Designing a nanobody against HsaB

The starting nanobody covers a short helix, its flanking loops and nearby strands on HsaB, the reductase subunit of a Streptomyces flavin-dependent monooxygenase. The helix offers nonpolar side chains, while the loops beside it carry charges. All structures and outcomes here are computed predictions, and real binding may differ.

Target: MAVGPEAFREFFGSVPTAVAVVTTVGPDGRPLGFTCNAFCSVSLDPALLLVSVDEGSRTLPAVLGSEAFALHLLSAEGGEKLARTFAGRSDWKFDGVAWRRGETVPDCPVLLDGVLAHVECTLERSILAGDHRLLIGRMEQVRMREETRPLLYRRGAFGAWGAAVAETAARP

Starting nanobody: QVQLQESGGGLVQAGGSLRLSCAASGSDIENDVVGWYRQAPGKQREFVAISLRRSIMYAGSVKGRFTISRDNAKNTVYLQMNSLEPEDTAVYYCNVKTDVARYWGQGTQVTVSA

Predicted structure:
Amino acid sequence: MAVGPEAFREFFGSVPTAVAVVTTVGPDGRPLGFTCNAFCSVSLDPALLLVSVDEGSRTLPAVLGSEAFALHLLSAEGGEKLARTFAGRSDWKFDGVAWRRGETVPDCPVLLDGVLAHVECTLERSILAGDHRLLIGRMEQVRMREETRPLLYRRGAFGAWGAAVAETAARP
Amino acid sequence: QVQLQESGGGLVQAGGSLRLSCAASGSDIENDVVGWYRQAPGKQREFVAISLRRSIMYAGSVKGRFTISRDNAKNTVYLQMNSLEPEDTAVYYCNVKTDVARYWGQGTQVTVSA
Repeated sequence: MAVGPEAFREFFGSVPTAVAVVTTVGPDGRPLGFTCNAFCSVSLDPALLLVSVDEGSRTLPAVLGSEAFALHLLSAEGGEKLARTFAGRSDWKFDGVAWRRGETVPDCPVLLDGVLAHVECTLERSILAGDHRLLIGRMEQVRMREETRPLLYRRGAFGAWGAAVAETAARP
Repeated sequence: QVQLQESGGGLVQAGGSLRLSCAASGSDIENDVVGWYRQAPGKQREFVAISLRRSIMYAGSVKGRFTISRDNAKNTVYLQMNSLEPEDTAVYYCNVKTDVARYWGQGTQVTVSA
């Protein structure tokens, strides 16, 4: 039997995820972005990551057109507000959000608050996969911030990483 | 290699309507970003509308008046232009962005008289 939407959502809902905001620039230069929790590393050399985006995303045509995006890992402090803002359908998502132009070409909006890290990417390829498009980004510039606690999402709720046991132990 | 041919431009009075067509050949454009741009005399080319399979974006100046659409069976993109104003006078260009390149048509003139 094929997996239905309910089973799919139950399975992935059980997985705790980090939360990100992806930004890009529209064909008229306006800033655009959306909230995403479907991303992962792909390659070390060259440095590549992956973002999975709904084909109905209002921002996706702009990412494909500009061939650039920035991915921002949200922090527990201040990140929930960003996550809710960029998950919405407002035409004014960037009003009241502190941001600057990115350092790479093409440049993308870089969010200044509520972010523990960001990466500026050029689009390496895009792959249609069912009702989503997989964006493979070449990582051009990485900036780590002082913030260390990621915003987490699980079963429809935001949370924070607790007092972490440092992941410094060598694996056997 | 994508080749694009625009048609449907012409002269129209303010308040009127036109429908532009852009026929693509050489490759299926169903999964590509397609769009319309325009350039008025003495001005830079500006974005009018772009579309992906299930998503559409319009320039603020045309939202509510213009509608981009496509017919994948005919490999053709359309721009329906209603409530035309003299400020819409421009050469309109069809555009397709594939994974490897961006392609432009030759343009079609739209002239809106007062």

Numbering runs sequentially along each chain, not by an antibody scheme. Replacements are always in the binder, and each variant is built from and compared with the working design, the best so far.

Problem 1. Binder Ile50 in CDR2 rests against target Pro27 and Pro61, and Lys97 in CDR3 forms a salt bridge with target Glu67. What follows from I50K and K97G? Solution: A large predicted loss, with no reliable placement of the binder. Putting charge against the prolines and deleting the salt bridge may both contribute.

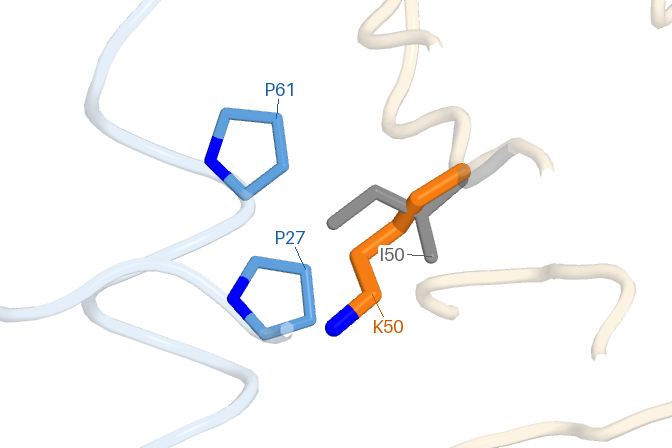
I50K overlaid on the earlier pose near target Pro27 and Pro61, with the old side chain gray, the new orange and target residues blue. Only one of the repeated predictions is pictured each time, with dashes for its possible hydrogen bonds; the text follows the consensus of the predictions, so the two can differ.

Problem 2. Binder Ser55 in CDR2 touches target Gly56 and Pro61 and hydrogen-bonds to the Ser57 backbone. How does S55T fare? Solution: It brings a predicted loss. Thr55 keeps only Pro61, and binder Arg54 loses target Asp54, Glu55 and Gly56. The branched side chain probably fits poorly against this loop.

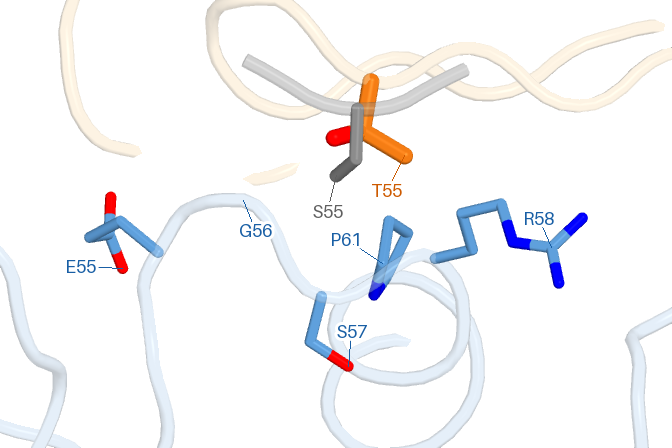
S55T beside target Gly56, Ser57 and Pro61.

Problem 3. In CDR2, Leu52 meets target Leu60, Pro61 and Leu64, Ser55 bonds to target Ser57, and the Tyr58 backbone bonds to target Arg30. What do L52R, S55Y and Y58R do? Solution: The predicted loss is large, and no dependable complex emerges. Arginine on the nonpolar helix face is a plausible cause, though not isolated.

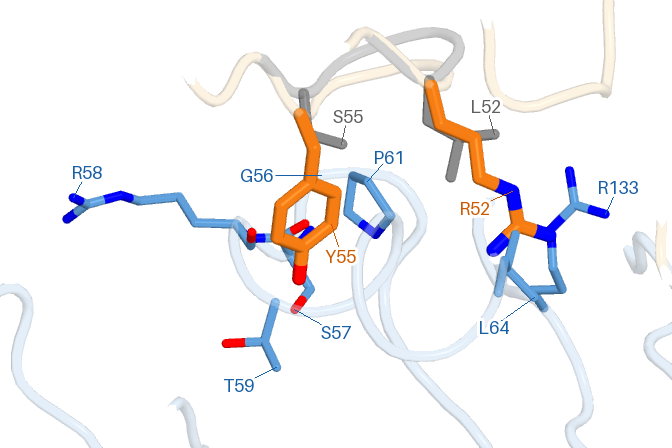
S55Y and L52R overlaid on the earlier pose near target Ser57, Pro61 and Leu64.

Problem 4. Binder Ile50 and Leu52 together cover target Pro27, Leu60, Pro61 and Leu64. What happens with I50F and L52N? Solution: A large predicted loss leaves the binder's position uncertain. Phenylalanine may crowd the prolines, and polar asparagine may cover the leucines poorly.

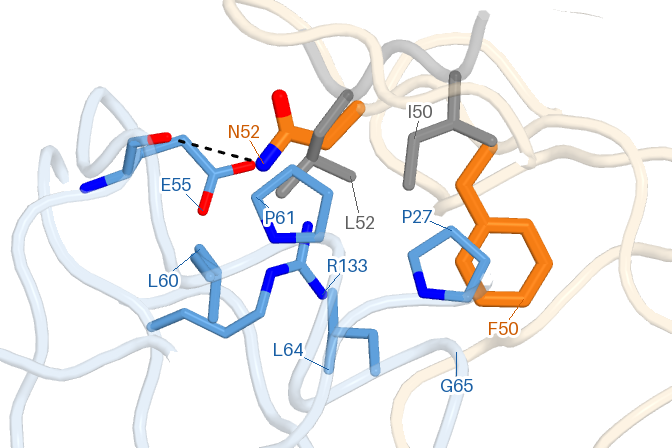
L52N and I50F with target Pro27, Leu60, Pro61 and Leu64.

Problem 5. Binder Arg54 in CDR2 pairs with target Asp54 and touches Glu55 and Gly56, while Asp99 in CDR3 hydrogen-bonds to target Ser126. What comes of R54T and D99N? Solution: A predicted gain, and both are carried forward. Thr54 has no stable partner, but Asn99 bonds to both the side chain and backbone of Ser126, and binder Ser55 adds a bond to the target Gly56 backbone. Asparagine's ability to donate hydrogen bonds may help, although either replacement could be responsible.

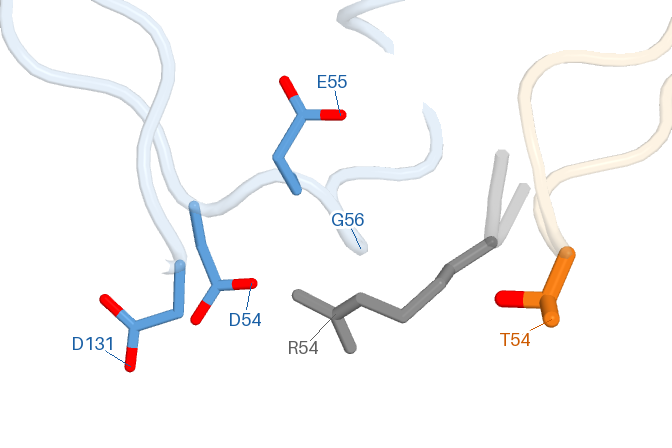
R54T near target Asp54, Glu55 and Gly56.

Problem 6. Binder Ala101 in CDR3 makes no lasting contact with the target. What is the effect of A101G? Solution: The replacement yields a predicted gain and joins the working design. Gly101 also lacks a partner, but binder Asn31 now touches target Leu128. Local contacts do not explain the gain; glycine may let the loop settle differently.

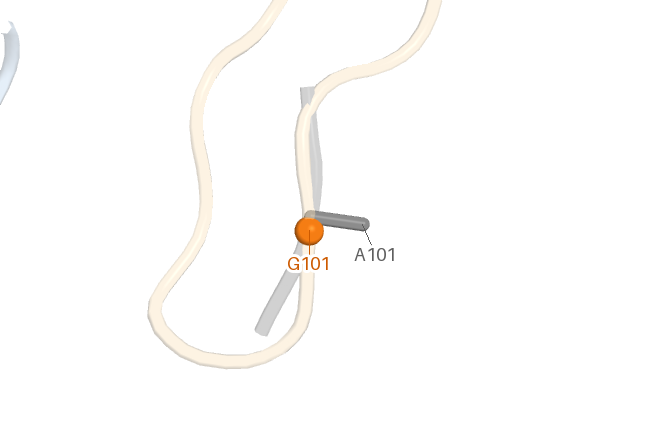
A101G, with no target residue close enough to draw.

Problem 7. Binder Met57 in CDR2 lies against target Pro27, Arg30 and Leu32; in CDR3, Asn99 bonds to target Ser126 and Arg102 to the target Gly65 backbone. How do M57Q, N99Y and R102Y fare? Solution: They cause a large predicted loss, without a trustworthy pose. Reduced nonpolar contact or lost hydrogen bonds could account for it.

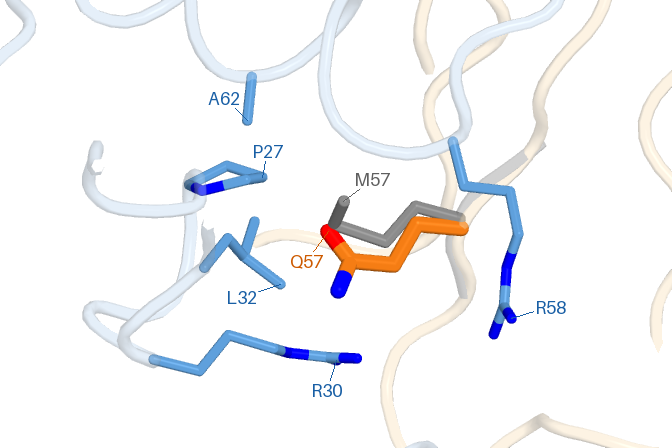
M57Q overlaid on the earlier pose near target Pro27, Arg30 and Leu32.

Problem 8. Binder Ile50 touches target Pro27 and Pro61, and binder Ser55 bonds to the target backbone at Gly56 and Ser57. What do I50K and S55G produce? Solution: The result is a large predicted loss, with the complex unresolved. Both variants containing Lys50 fare badly, suggesting that charge is unwelcome there, but glycine also removes serine's hydroxyl.

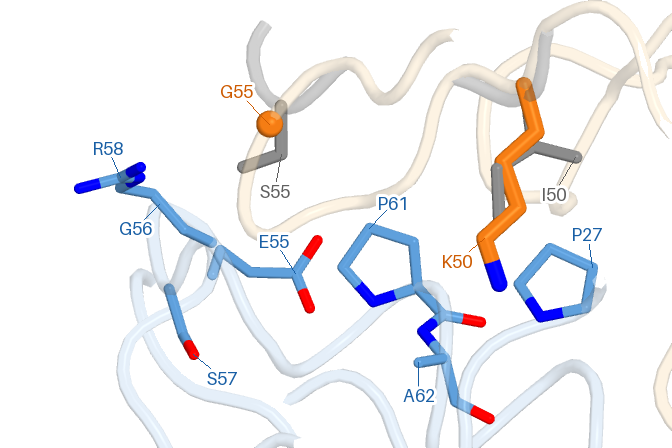
S55G and I50K overlaid on the earlier pose near target Pro27, Ser57 and Pro61.

Problem 9. Binder Lys97 lies against target Glu67 in a salt bridge. What does K97R do? Solution: Despite the conserved charge, there is a large predicted loss. Arg97 keeps the bridge and reaches target Leu123, but the binder shifts: its Asn31, Phe47 and Ile50 lose target Arg133, Asp28 and Pro27, respectively. New helix contacts apparently cannot repay the cost of fitting the larger group.

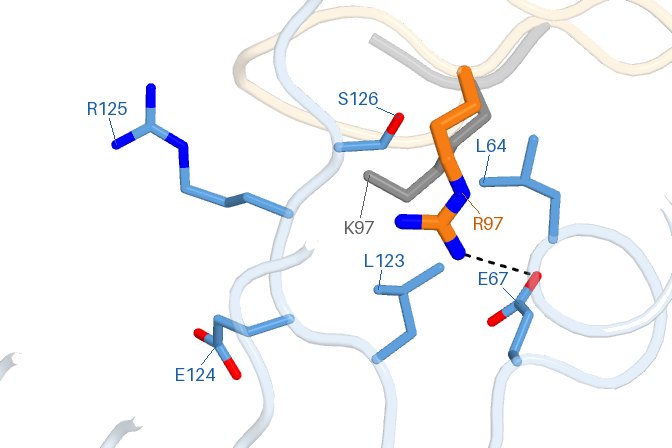
K97R near target Glu67 and Leu123, with the earlier binder overlaid on the new pose.

Problem 10. Binder Ile50 meets target Pro27 and Pro61, Arg53 in CDR2 pairs with target Glu55, and Asn99 bonds to target Ser126. What follows from I50Y, R53N and N99Y? Solution: A large predicted loss, with no credible docking. Bulky tyrosines and the removed salt bridge are all possible causes.

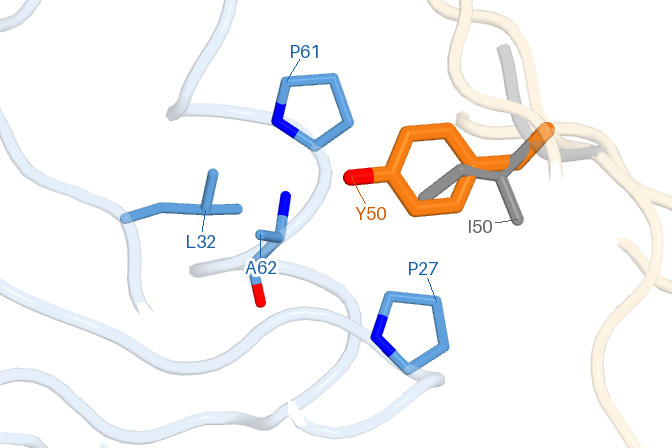
I50Y beside target Pro27 and Pro61.

Problem 11. Binder Asn31 in CDR1 contacts target Leu128 and Arg133, Ser55 bonds to target Gly56 and Ser57, and Arg102 bonds to target Gly65. What happens with N31S, S55R and R102F? Solution: All three enter the working design with a predicted gain. In a shifted pose, Phe102 lies across target Glu67 and the strand from Leu123 to Ser126. Arg55 bonds to the target Gly56 backbone and touches Arg58 and Pro61, while Ser31 only grazes the target. Binder Tyr37 and Phe47 now reach target Gly65. The ring's broad contact may outweigh contacts lost elsewhere, but its contribution is not isolated.

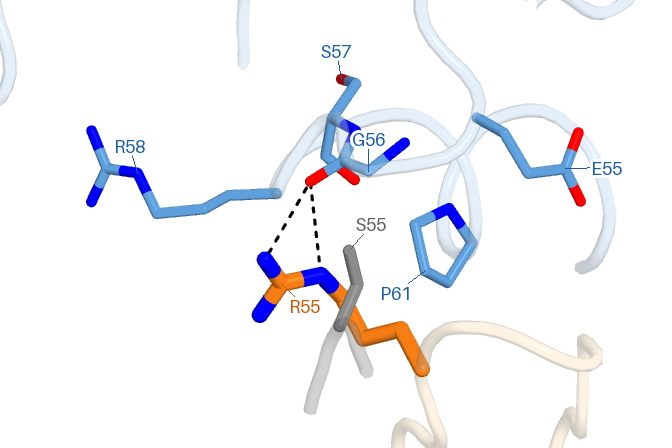
S55R with target Gly56, Arg58 and Pro61.

Problem 12. Binder Lys97 now bonds to the target Leu64 backbone as well as pairing with Glu67. How does K97H fare? Solution: It gives a large predicted loss. His97 touches Leu64 and hydrogen-bonds to Glu67, but the salt bridge and backbone bond disappear. Shorter and mostly neutral, histidine probably cannot do lysine's job.

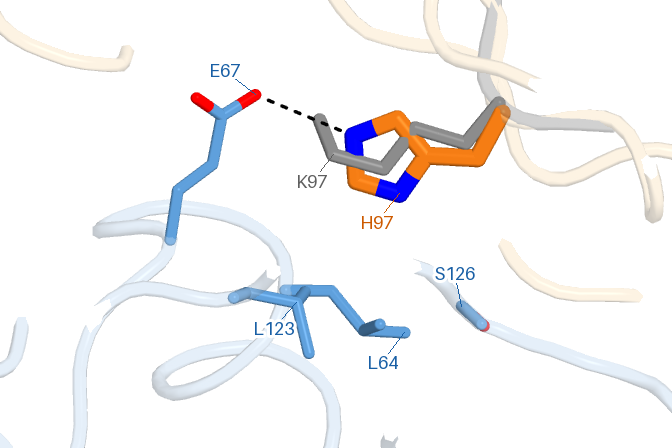
K97H beside target Leu64 and Glu67.

Problem 13. Binder Ser31 brushes target Leu128 and Arg133, while binder Leu52 covers target Leu60, Pro61 and Leu64. What comes of S31L and L52R? Solution: The predicted loss is large, and placement becomes unreliable. As in variant 3, charge on the nonpolar patch is a likely cause, though Leu31 may contribute.

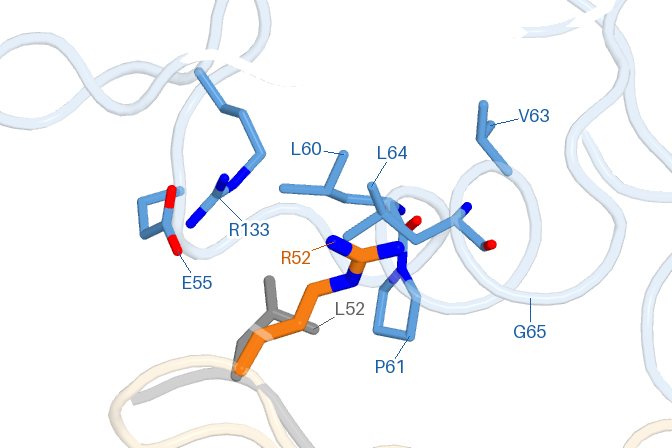
L52R overlaid on the earlier pose near target Leu60, Pro61 and Leu64.

Problem 14. Binder Val33 in CDR1 touches target Leu64, and binder Asn99 now lies against target Ile127, bonding to Arg125 and the Leu128 backbone. What do V33Q and N99Y do? Solution: They bring a large predicted loss and no convincing complex. Glutamine may be too polar for Leu64, or tyrosine too bulky beside the strand.

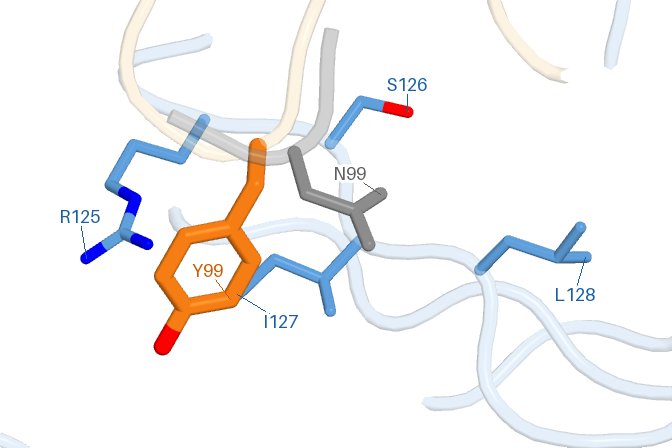
N99Y overlaid on the earlier pose along target Arg125 to Leu128.

Problem 15. Binder Arg55 contacts target Gly56, Arg58 and Pro61, while binder Asn99 and Phe102 line the target strand from Leu123 to Leu128. What is the effect of R55S, N99D and F102R? Solution: Restoring these starting residues means a large predicted loss. Ser55 bonds to target Gly56 and Ser57, Asp99 to target Ser126 and Arg102 to target Gly65. The pose shifts, and binder Tyr37 and Phe47 leave Gly65. Reduced strand coverage probably contributes.

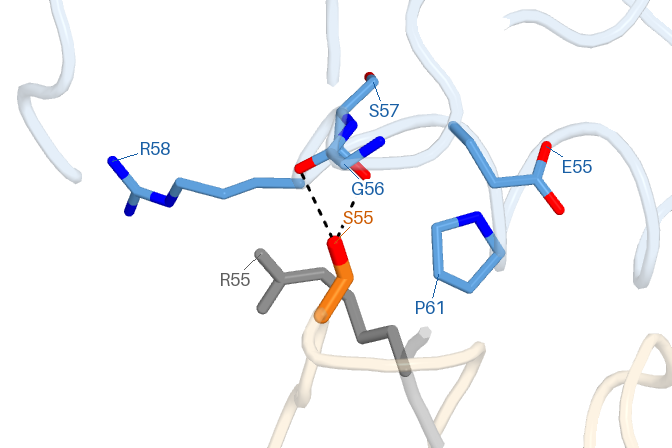
R55S near target Gly56, Ser57, Arg58 and Pro61.

The best design is variant 11, a large predicted gain over the start. It carries N31S, R54T, S55R, D99N, A101G and R102F.

Final nanobody: QVQLQESGGGLVQAGGSLRLSCAASGSDIESDVVGWYRQAPGKQREFVAISLRTRIMYAGSVKGRFTISRDNAKNTVYLQMNSLEPEDTAVYYCNVKTNVGFYWGQGTQVTVSA

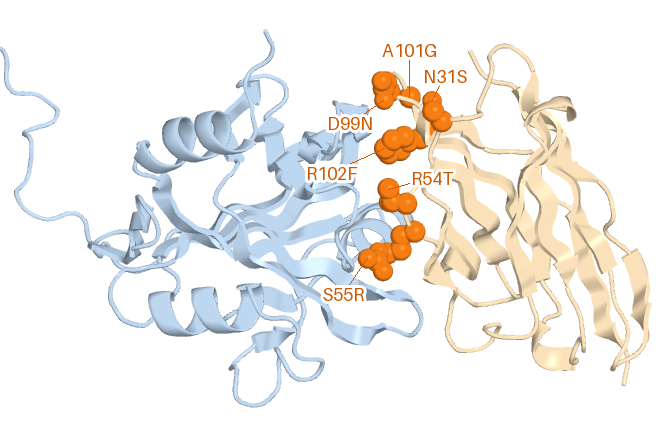
The final complex, with the target pale blue, the binder pale orange and side chains that differ from the start as orange spheres.

The predictions favor nonpolar cover for the target helix and nearby Pro27, supplied by binder Val33, Phe47, Ile50, Leu52 and Met57. They also favor lysine at binder position 97, pairing with target Glu67, and glycine at 101; single replacements support both choices.

Evidence from combined replacements suggests phenylalanine at binder position 102 and a neutral amide at 99 along the target strand. Position 55 appears to suit serine or arginine, each able to hydrogen-bond to the target loop's backbone.

In the binder, the predictions argue against threonine at 55 and arginine or histidine at 97. Less certainly, because these were never tried alone, they discourage charged or polar side chains over the helix, aromatic rings at 50 and tyrosine at 99.